# A Helical Minibinder Against a Group 1 Truncated Hemoglobin

The starting design is a 66-residue, four-helix minibinder that lies across a largely helical surface of its target, a group 1 truncated hemoglobin from the Terrabacteria group. All structures and outcomes described here are computed predictions, and none comes from an experiment.

Target sequence: MAMAQTLYDRLGGLNAITAVVGDFRDRVARDDRINLKFARTDLARLTKMLIDQVCEATGGPCHYNGRSMKEAHAGMKVTKGEFNALVEDLVATLKQFKVPSAEQEELLAILGPLRSEIVEVDSNEVGTALPDLFQPAPALA

Starting design: QSFSAAFFIILFIILLMFPDYFIKNPEALEYFLRVFREYADEEGDEDSRELYEEAEKQAEKFRKLQ

Computed backbone of the complex, before any changes:
Amino acid sequence: MAMAQTLYDRLGGLNAITAVVGDFRDRVARDDRINLKFARTDLARLTKMLIDQVCEATGGPCHYNGRSMKEAHAGMKVTKGEFNALVEDLVATLKQFKVPSAEQEELLAILGPLRSEIVEVDSNEVGTALPDLFQPAPALA
Amino acid sequence: QSFSAAFFIILFIILLMFPDYFIKNPEALEYFLRVFREYADEEGDEDSRELYEEAEKQAEKFRKLQ
Repeated sequence: MAMAQTLYDRLGGLNAITAVVGDFRDRVARDDRINLKFARTDLARLTKMLIDQVCEATGGPCHYNGRSMKEAHAGMKVTKGEFNALVEDLVATLKQFKVPSAEQEELLAILGPLRSEIVEVDSNEVGTALPDLFQPAPALA
Repeated sequence: QSFSAAFFIILFIILLMFPDYFIKNPEALEYFLRVFREYADEEGDEDSRELYEEAEKQAEKFRKLQ
């Protein structure tokens, strides 16, 4: 018989996953530098999608009926300034949960090359609008 | 909630948030997974290793699209 306790349970279950993802979501939502980029993507639905995927992947009771990852789109016209704001919000979440600076620095090293690939506009401008043609990732069924 | 769980949860959601980047950039995906692995090995506990293994399963989905 398999162990009764899943990784999900050992991480602290839905409450722990929701606390981390929710703290990040709340920071993004109140950050006027970037929150317009989520105007057509319901931030609550994106958050639920992330929580459900972590929950399912760790053996929790959630079900992600996800569309192909290929169907997720990045065409938001994110500026360099907006990406930096997103990274600042991620780091603030790490600090909230007392992640040491060495791990924070390693996250920044991961995100540095990603910035050059995600940023579509080489500008320090923030608070720019979504393009009219942007299509958000499909919601879970 | 320990800092290790929060750090690994955040690493995992980065993988989920930027699928197109990792699909288009195989070298970036493998670098990300190595970082994830190194921190899981440093922690040395079953939970960290299992979360890394779930990240590898997600990464395999991306590799099939590369």

The binder's first helix lays a row of nonpolar side chains along the target, from F3 on target V99 and P100, through I10 and I14 among target V20, L90, L94 and L107, to M17 on target F24 and L50. Binder F18 and Y21 follow, resting on target L114 and I118. Helix 3 runs past target E103, E106 and I110, while helix 4 covers target L7 and A57 and forms salt bridges from binder D47 and E50 to target R10.

Each mutant carries one or more swaps in the binder and is compared with the parent sequence, the best design at that point.

## 1. I13R

I13R is predicted to be harmful. The isoleucine only grazes target V21, L50 and V54, and with arginine the binder has no reliable placement. A charged group is probably costly among these nonpolar neighbors, even where the original fit is loose.

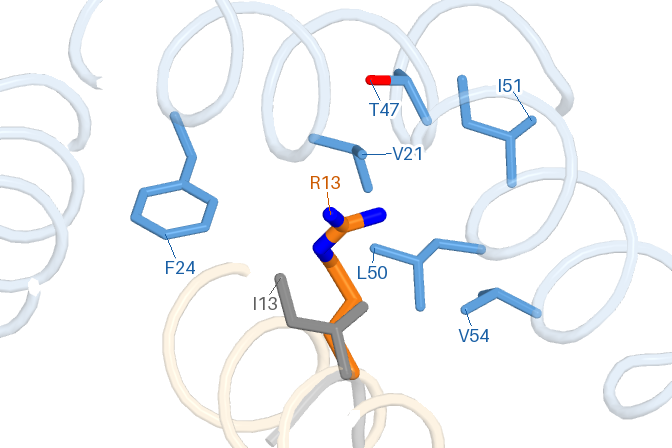
I13R, with the mutant laid onto the earlier pose, shows the old side chain in gray, the new one in orange and target residues including V21, L50 and V54 in blue. In every panel, a dashed line is a polar contact in that particular model; the text counts only contacts that most of the models share.

## 2. D47E + L51A

The mutant D47E + L51A ranks worse. In the parent sequence, both residues touch target L7, and binder D47 pairs with target R10. The mutant's pose is uncertain. Lengthening the acid could disturb the salt bridge, and alanine offers less nonpolar surface, but the two effects cannot be separated.

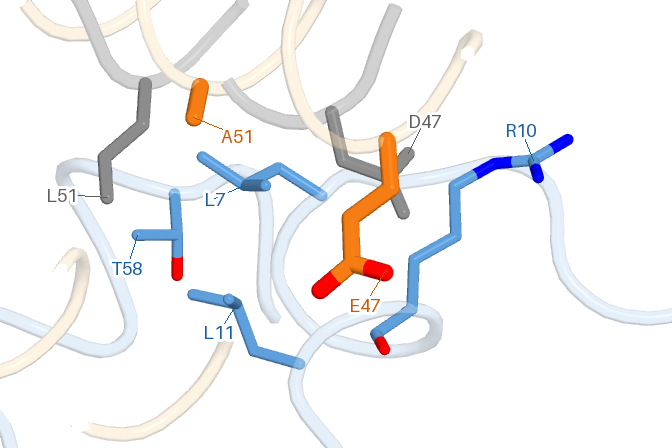
D47E + L51A is shown with target L7, R10, L11 and T58.

## 3. D20A + E50K

With D20A + E50K, predicted binding is essentially unchanged, and the parent sequence stays. Binder position 20 gives up a marginal contact with target K70. Lysine at binder position 50 loses the salt bridge to target R10 and the contact with target L7. That bridge therefore seems dispensable, perhaps because binder D47 also pairs with the arginine.

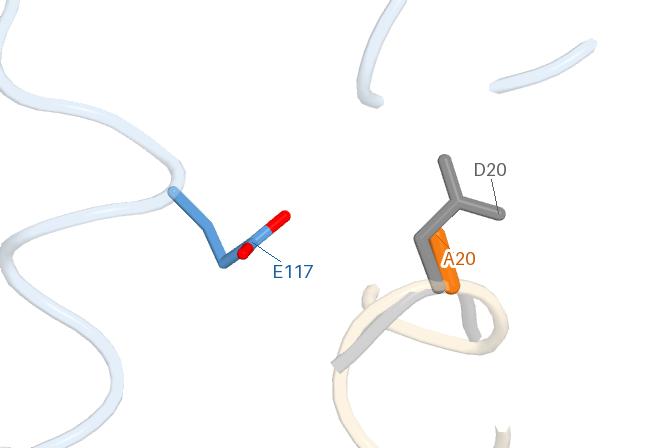
D20A appears with target E117, the old binder laid onto the new pose.

## 4. F3W + L51M

F3W + L51M is expected to enhance affinity, and both swaps are carried forward. Tryptophan keeps the phenylalanine's contacts with target V99 and P100 and extends to target K98 and E103. Methionine rests on target L7, as leucine does. Wider coverage of the target loop by the larger ring is a plausible cause, although neither swap is tested alone.

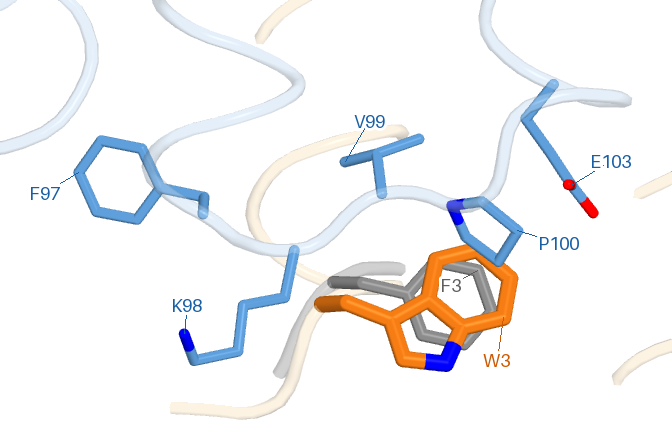
F3W is shown with target F97, K98, V99, P100 and E103.

## 5. Y21I

Predicted affinity increases with Y21I, which joins the parent sequence. Tyrosine lies across target P113, L114 and E117, whereas isoleucine settles on target L114 and I118. Nearby, binder F22 gains contact with target L114 as binder F18 loses it, and binder N25 forms a hydrogen bond to target E117. The smaller side chain may let this segment seat more closely.

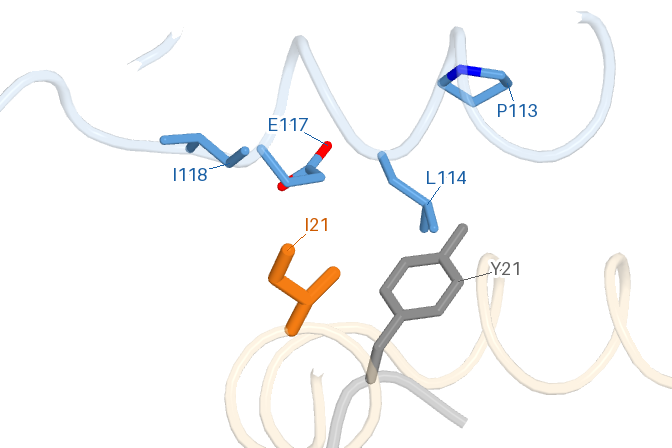
Y21I is drawn beside target P113, L114, E117 and I118.

## 6. I10F + D47E

I10F + D47E ranks far worse. Binder I10 fits among target V20, L90, L94 and L107, and binder D47 holds its salt bridge to target R10; the mutant yields no trustworthy pose. A rigid ring may crowd the isoleucine's pocket. However, D47E also appears in mutant 2, so it could share the blame.

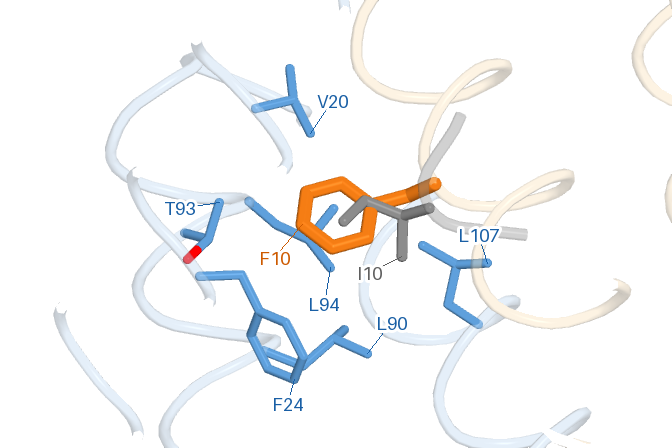
I10F is shown among target V20, F24, L90, T93, L94 and L107.

## 7. F18R

F18R is expected to reduce affinity. In the parent sequence, this loop phenylalanine now rests on target F83 and L86. Arginine leaves both and only brushes target H73 and I118, while binder M17 loses target L50. The likely cost is nonpolar packing given up with no salt bridge in return.

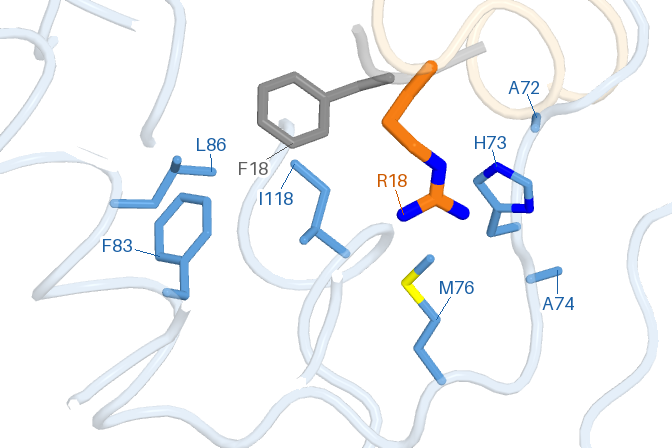
F18R appears with target residues including H73, F83, L86 and I118.

## 8. F18Y + P19L

Predicted binding is reduced by F18Y + P19L. Tyrosine keeps target F83, hydrogen bonds to its backbone and trades target L86 for V78. Leucine reaches target H73, where proline only skims target A72. Yet binder N25 loses its hydrogen bond to target E117, and binder V35 leaves target E106. The local gains may come at the expense of the fit elsewhere.

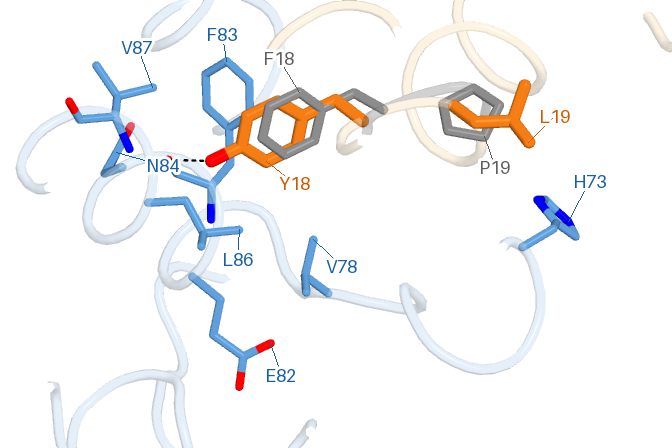
F18Y + P19L is drawn with target residues including H73, V78, F83 and L86.

## 9. M17Y

M17Y is predicted to be very harmful. Methionine nestles among target F24, L50 and L90, and no dependable pose emerges with tyrosine. A stiff ring tipped with a hydroxyl may suit this nonpolar pocket less well than a flexible thioether, though there are no mutant contacts to confirm it.

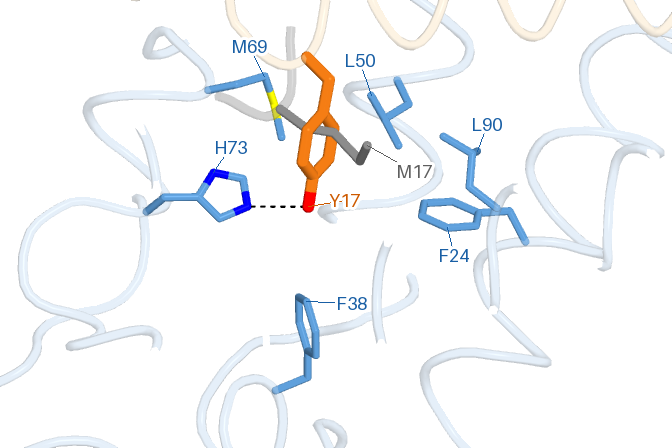
M17Y is shown with target residues including F24, L50 and L90.

## 10. P19Q

The P19Q mutant ranks worse. Glutamine replaces a faint contact with target A72 by a firmer one with target M69, but binder N25 again separates from target E117. Both replacements of the proline share this loss, which suggests that its constrained backbone helps position helix 2 and the following loop.

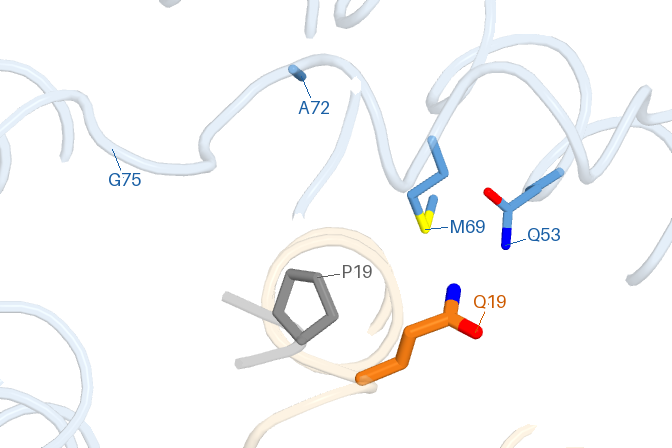
P19Q appears with target Q53, M69, A72 and G75.

## 11. Y39K

Y39K is predicted to be helpful and is kept. Tyrosine lies against target E103 and E106 without balancing their charge. Lysine retains both contacts and forms salt bridges with the two glutamates. With no other contacts changing, charge complementarity is the likely explanation.

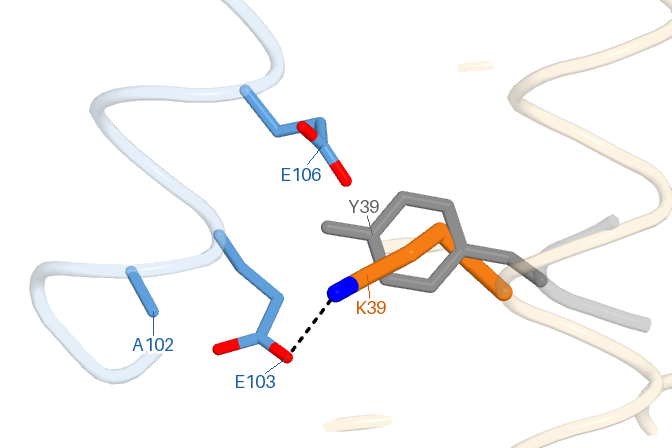
Y39K is drawn beside target A102, E103 and E106.

## 12. F12N

Predicted affinity decreases sharply with F12N. Phenylalanine covers target V54 and A57, while asparagine makes no lasting contact. The disturbance spreads, as binder W3, M17 and F18 lose target K98, L50 and F83, respectively, despite some new contacts elsewhere. A short polar residue probably leaves the patch uncovered and may also weaken helix 1.

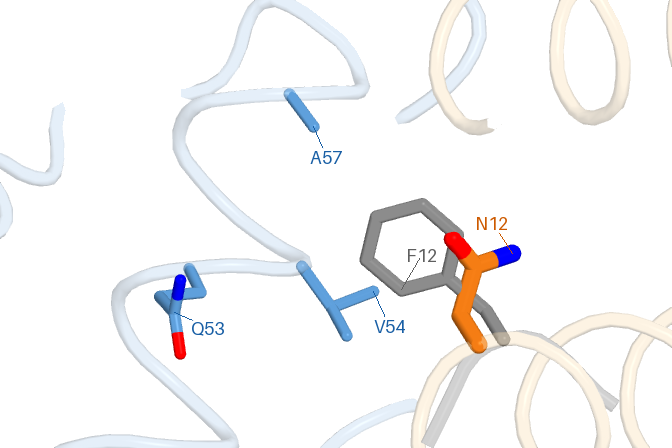
F12N is shown with target Q53, V54 and A57.

## 13. I21Y

The reversal I21Y ranks worse, so isoleucine stays. Both side chains touch target L114 and E117 here, but tyrosine exchanges target I118 for P113. Binder M17, F18 and P19 also lose target F24, F83 and H73, respectively, as binder F18 moves onto target L114 and I118. In this background, the ring seems to unsettle its neighbors.

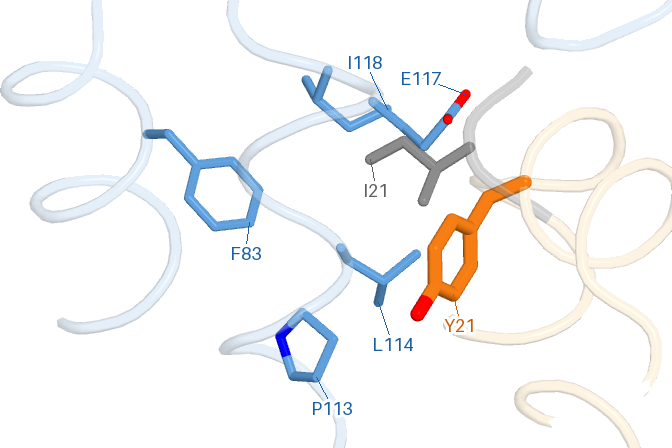
I21Y appears with target F83, P113, L114, E117 and I118.

## 14. F7N

F7N is expected to reduce affinity greatly. Phenylalanine leans on target V99 and E103, and with asparagine the binder's position becomes uncertain. As at binder position 12, a small amide probably cannot replace the broad nonpolar face of a ring on helix 1.

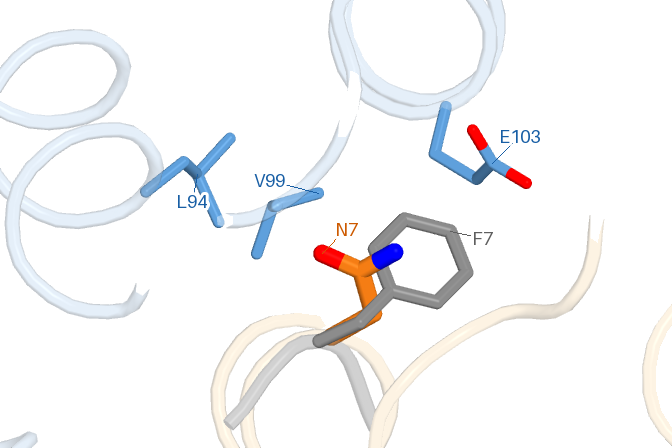
F7N is drawn with target L94, V99 and E103.

## 15. E43Y + E54V

Predicted binding is improved by E43Y + E54V, and this mutant becomes the parent sequence. Binder E43 has no stable partner, whereas tyrosine lies against target E103 and hydrogen bonds to it. Valine keeps the contact of binder E54 with target A57, and binder M51 gains target T58. Either swap could be responsible: one removes a negative charge near an acidic patch, and the other gives alanine a nonpolar neighbor.

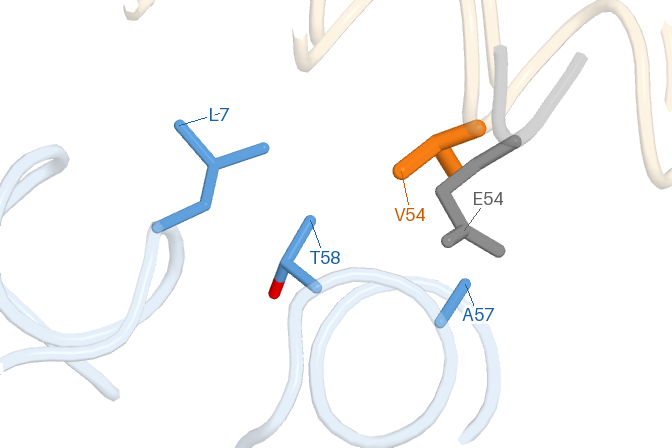
E54V is shown with target L7, A57 and T58.

## 16. M17L + V54F

M17L + V54F ranks far worse. Leucine gives up methionine's close fit with target F24, L50 and L90, making only glancing contact with target F24 and L46. Phenylalanine stays on target A57, like valine. The contacts point to leucine's shorter, branched shape as the problem, but a cost from V54F cannot be excluded.

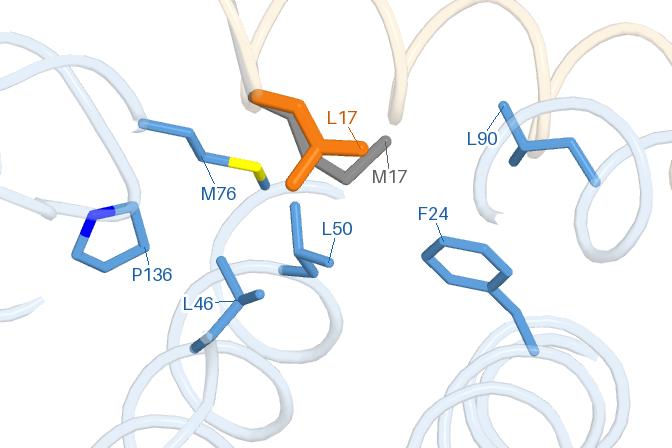
M17L appears among target residues including F24, L46, L50 and L90.

## 17. M17W

With M17W, predicted affinity decreases. Tryptophan retains target F24 and L50 and adds target F38 and L46, but loses target L90. Binder I13 and M51 also part from target L50 and T58, respectively. The pocket apparently admits a large ring at some cost to the surrounding fit, so shape may matter more than size.

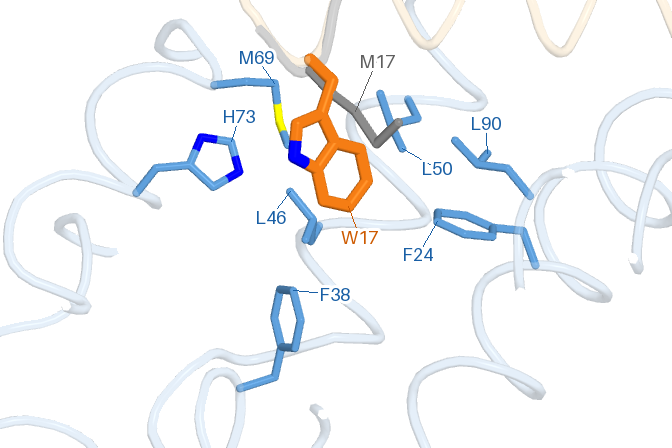
M17W is drawn with target residues including F24, F38, L46, L50 and L90.

## 18. I21Y

Repeated on the newer parent sequence, I21Y is predicted to be harmless, ranking about the same, and is not adopted. Tyrosine keeps target L114 and exchanges target I118 for E117, while binder F18 replaces binder F22 on target L114. The contacts do not clearly explain the difference from mutant 13; isoleucine's advantage appears to depend on context.

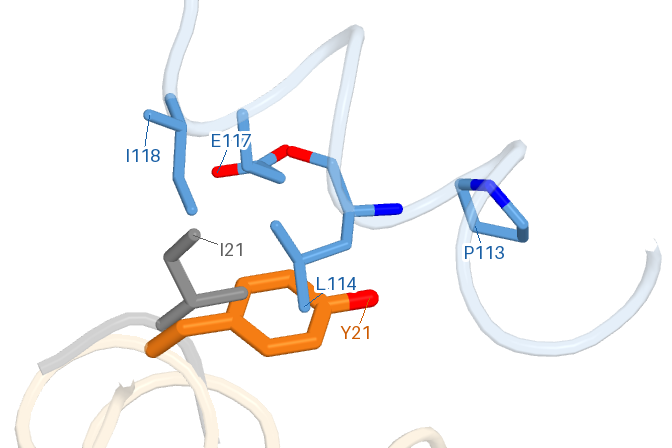
I21Y is shown beside target P113, L114, E117 and I118.

## The resulting design

The best design overall is mutant 15, which carries F3W + Y21I + Y39K + E43Y + L51M + E54V. It ranks far better than the starting design, and its interface is predicted with confidence.

Final sequence: QSWSAAFFIILFIILLMFPDIFIKNPEALEYFLRVFREKADEYGDEDSREMYEVAEKQAEKFRKLQ

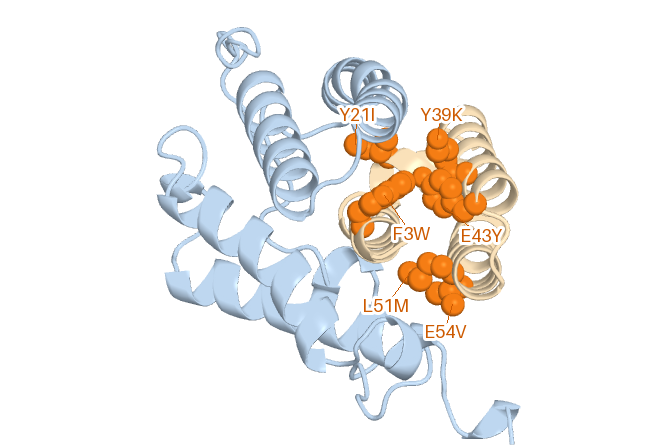
The whole final complex shows the target in pale blue, the binder in pale orange and the side chains that differ from the start as orange spheres.

## What this target wants from a binder

The predictions favor a nonpolar first helix as the core of the interface. Binder F7 and F12 are strongly preferred to asparagine, and I13 to arginine. Flexible M17 suits the pocket of target F24, L50 and L90 better than tyrosine or tryptophan. Leucine there and phenylalanine at binder position 10 also look risky, though each appears only with a second swap.

Just beyond that helix, the predictions favor binder F18 against target F83 and L86, followed by proline at 19. At binder position 21, compact isoleucine against target L114 and I118 matches or outranks tyrosine.

Around this core, they favor a positive charge at binder position 39, facing target E103 and E106. Binder W3 with M51, and Y43 with V54, are supported as pairs. The salt bridge from binder E50 appears optional, while D47 is safer retained, as both mutants that alter it rank worse. The main things to avoid are polar or charged replacements in the nonpolar core and swaps that gain a local contact while displacing their neighbors.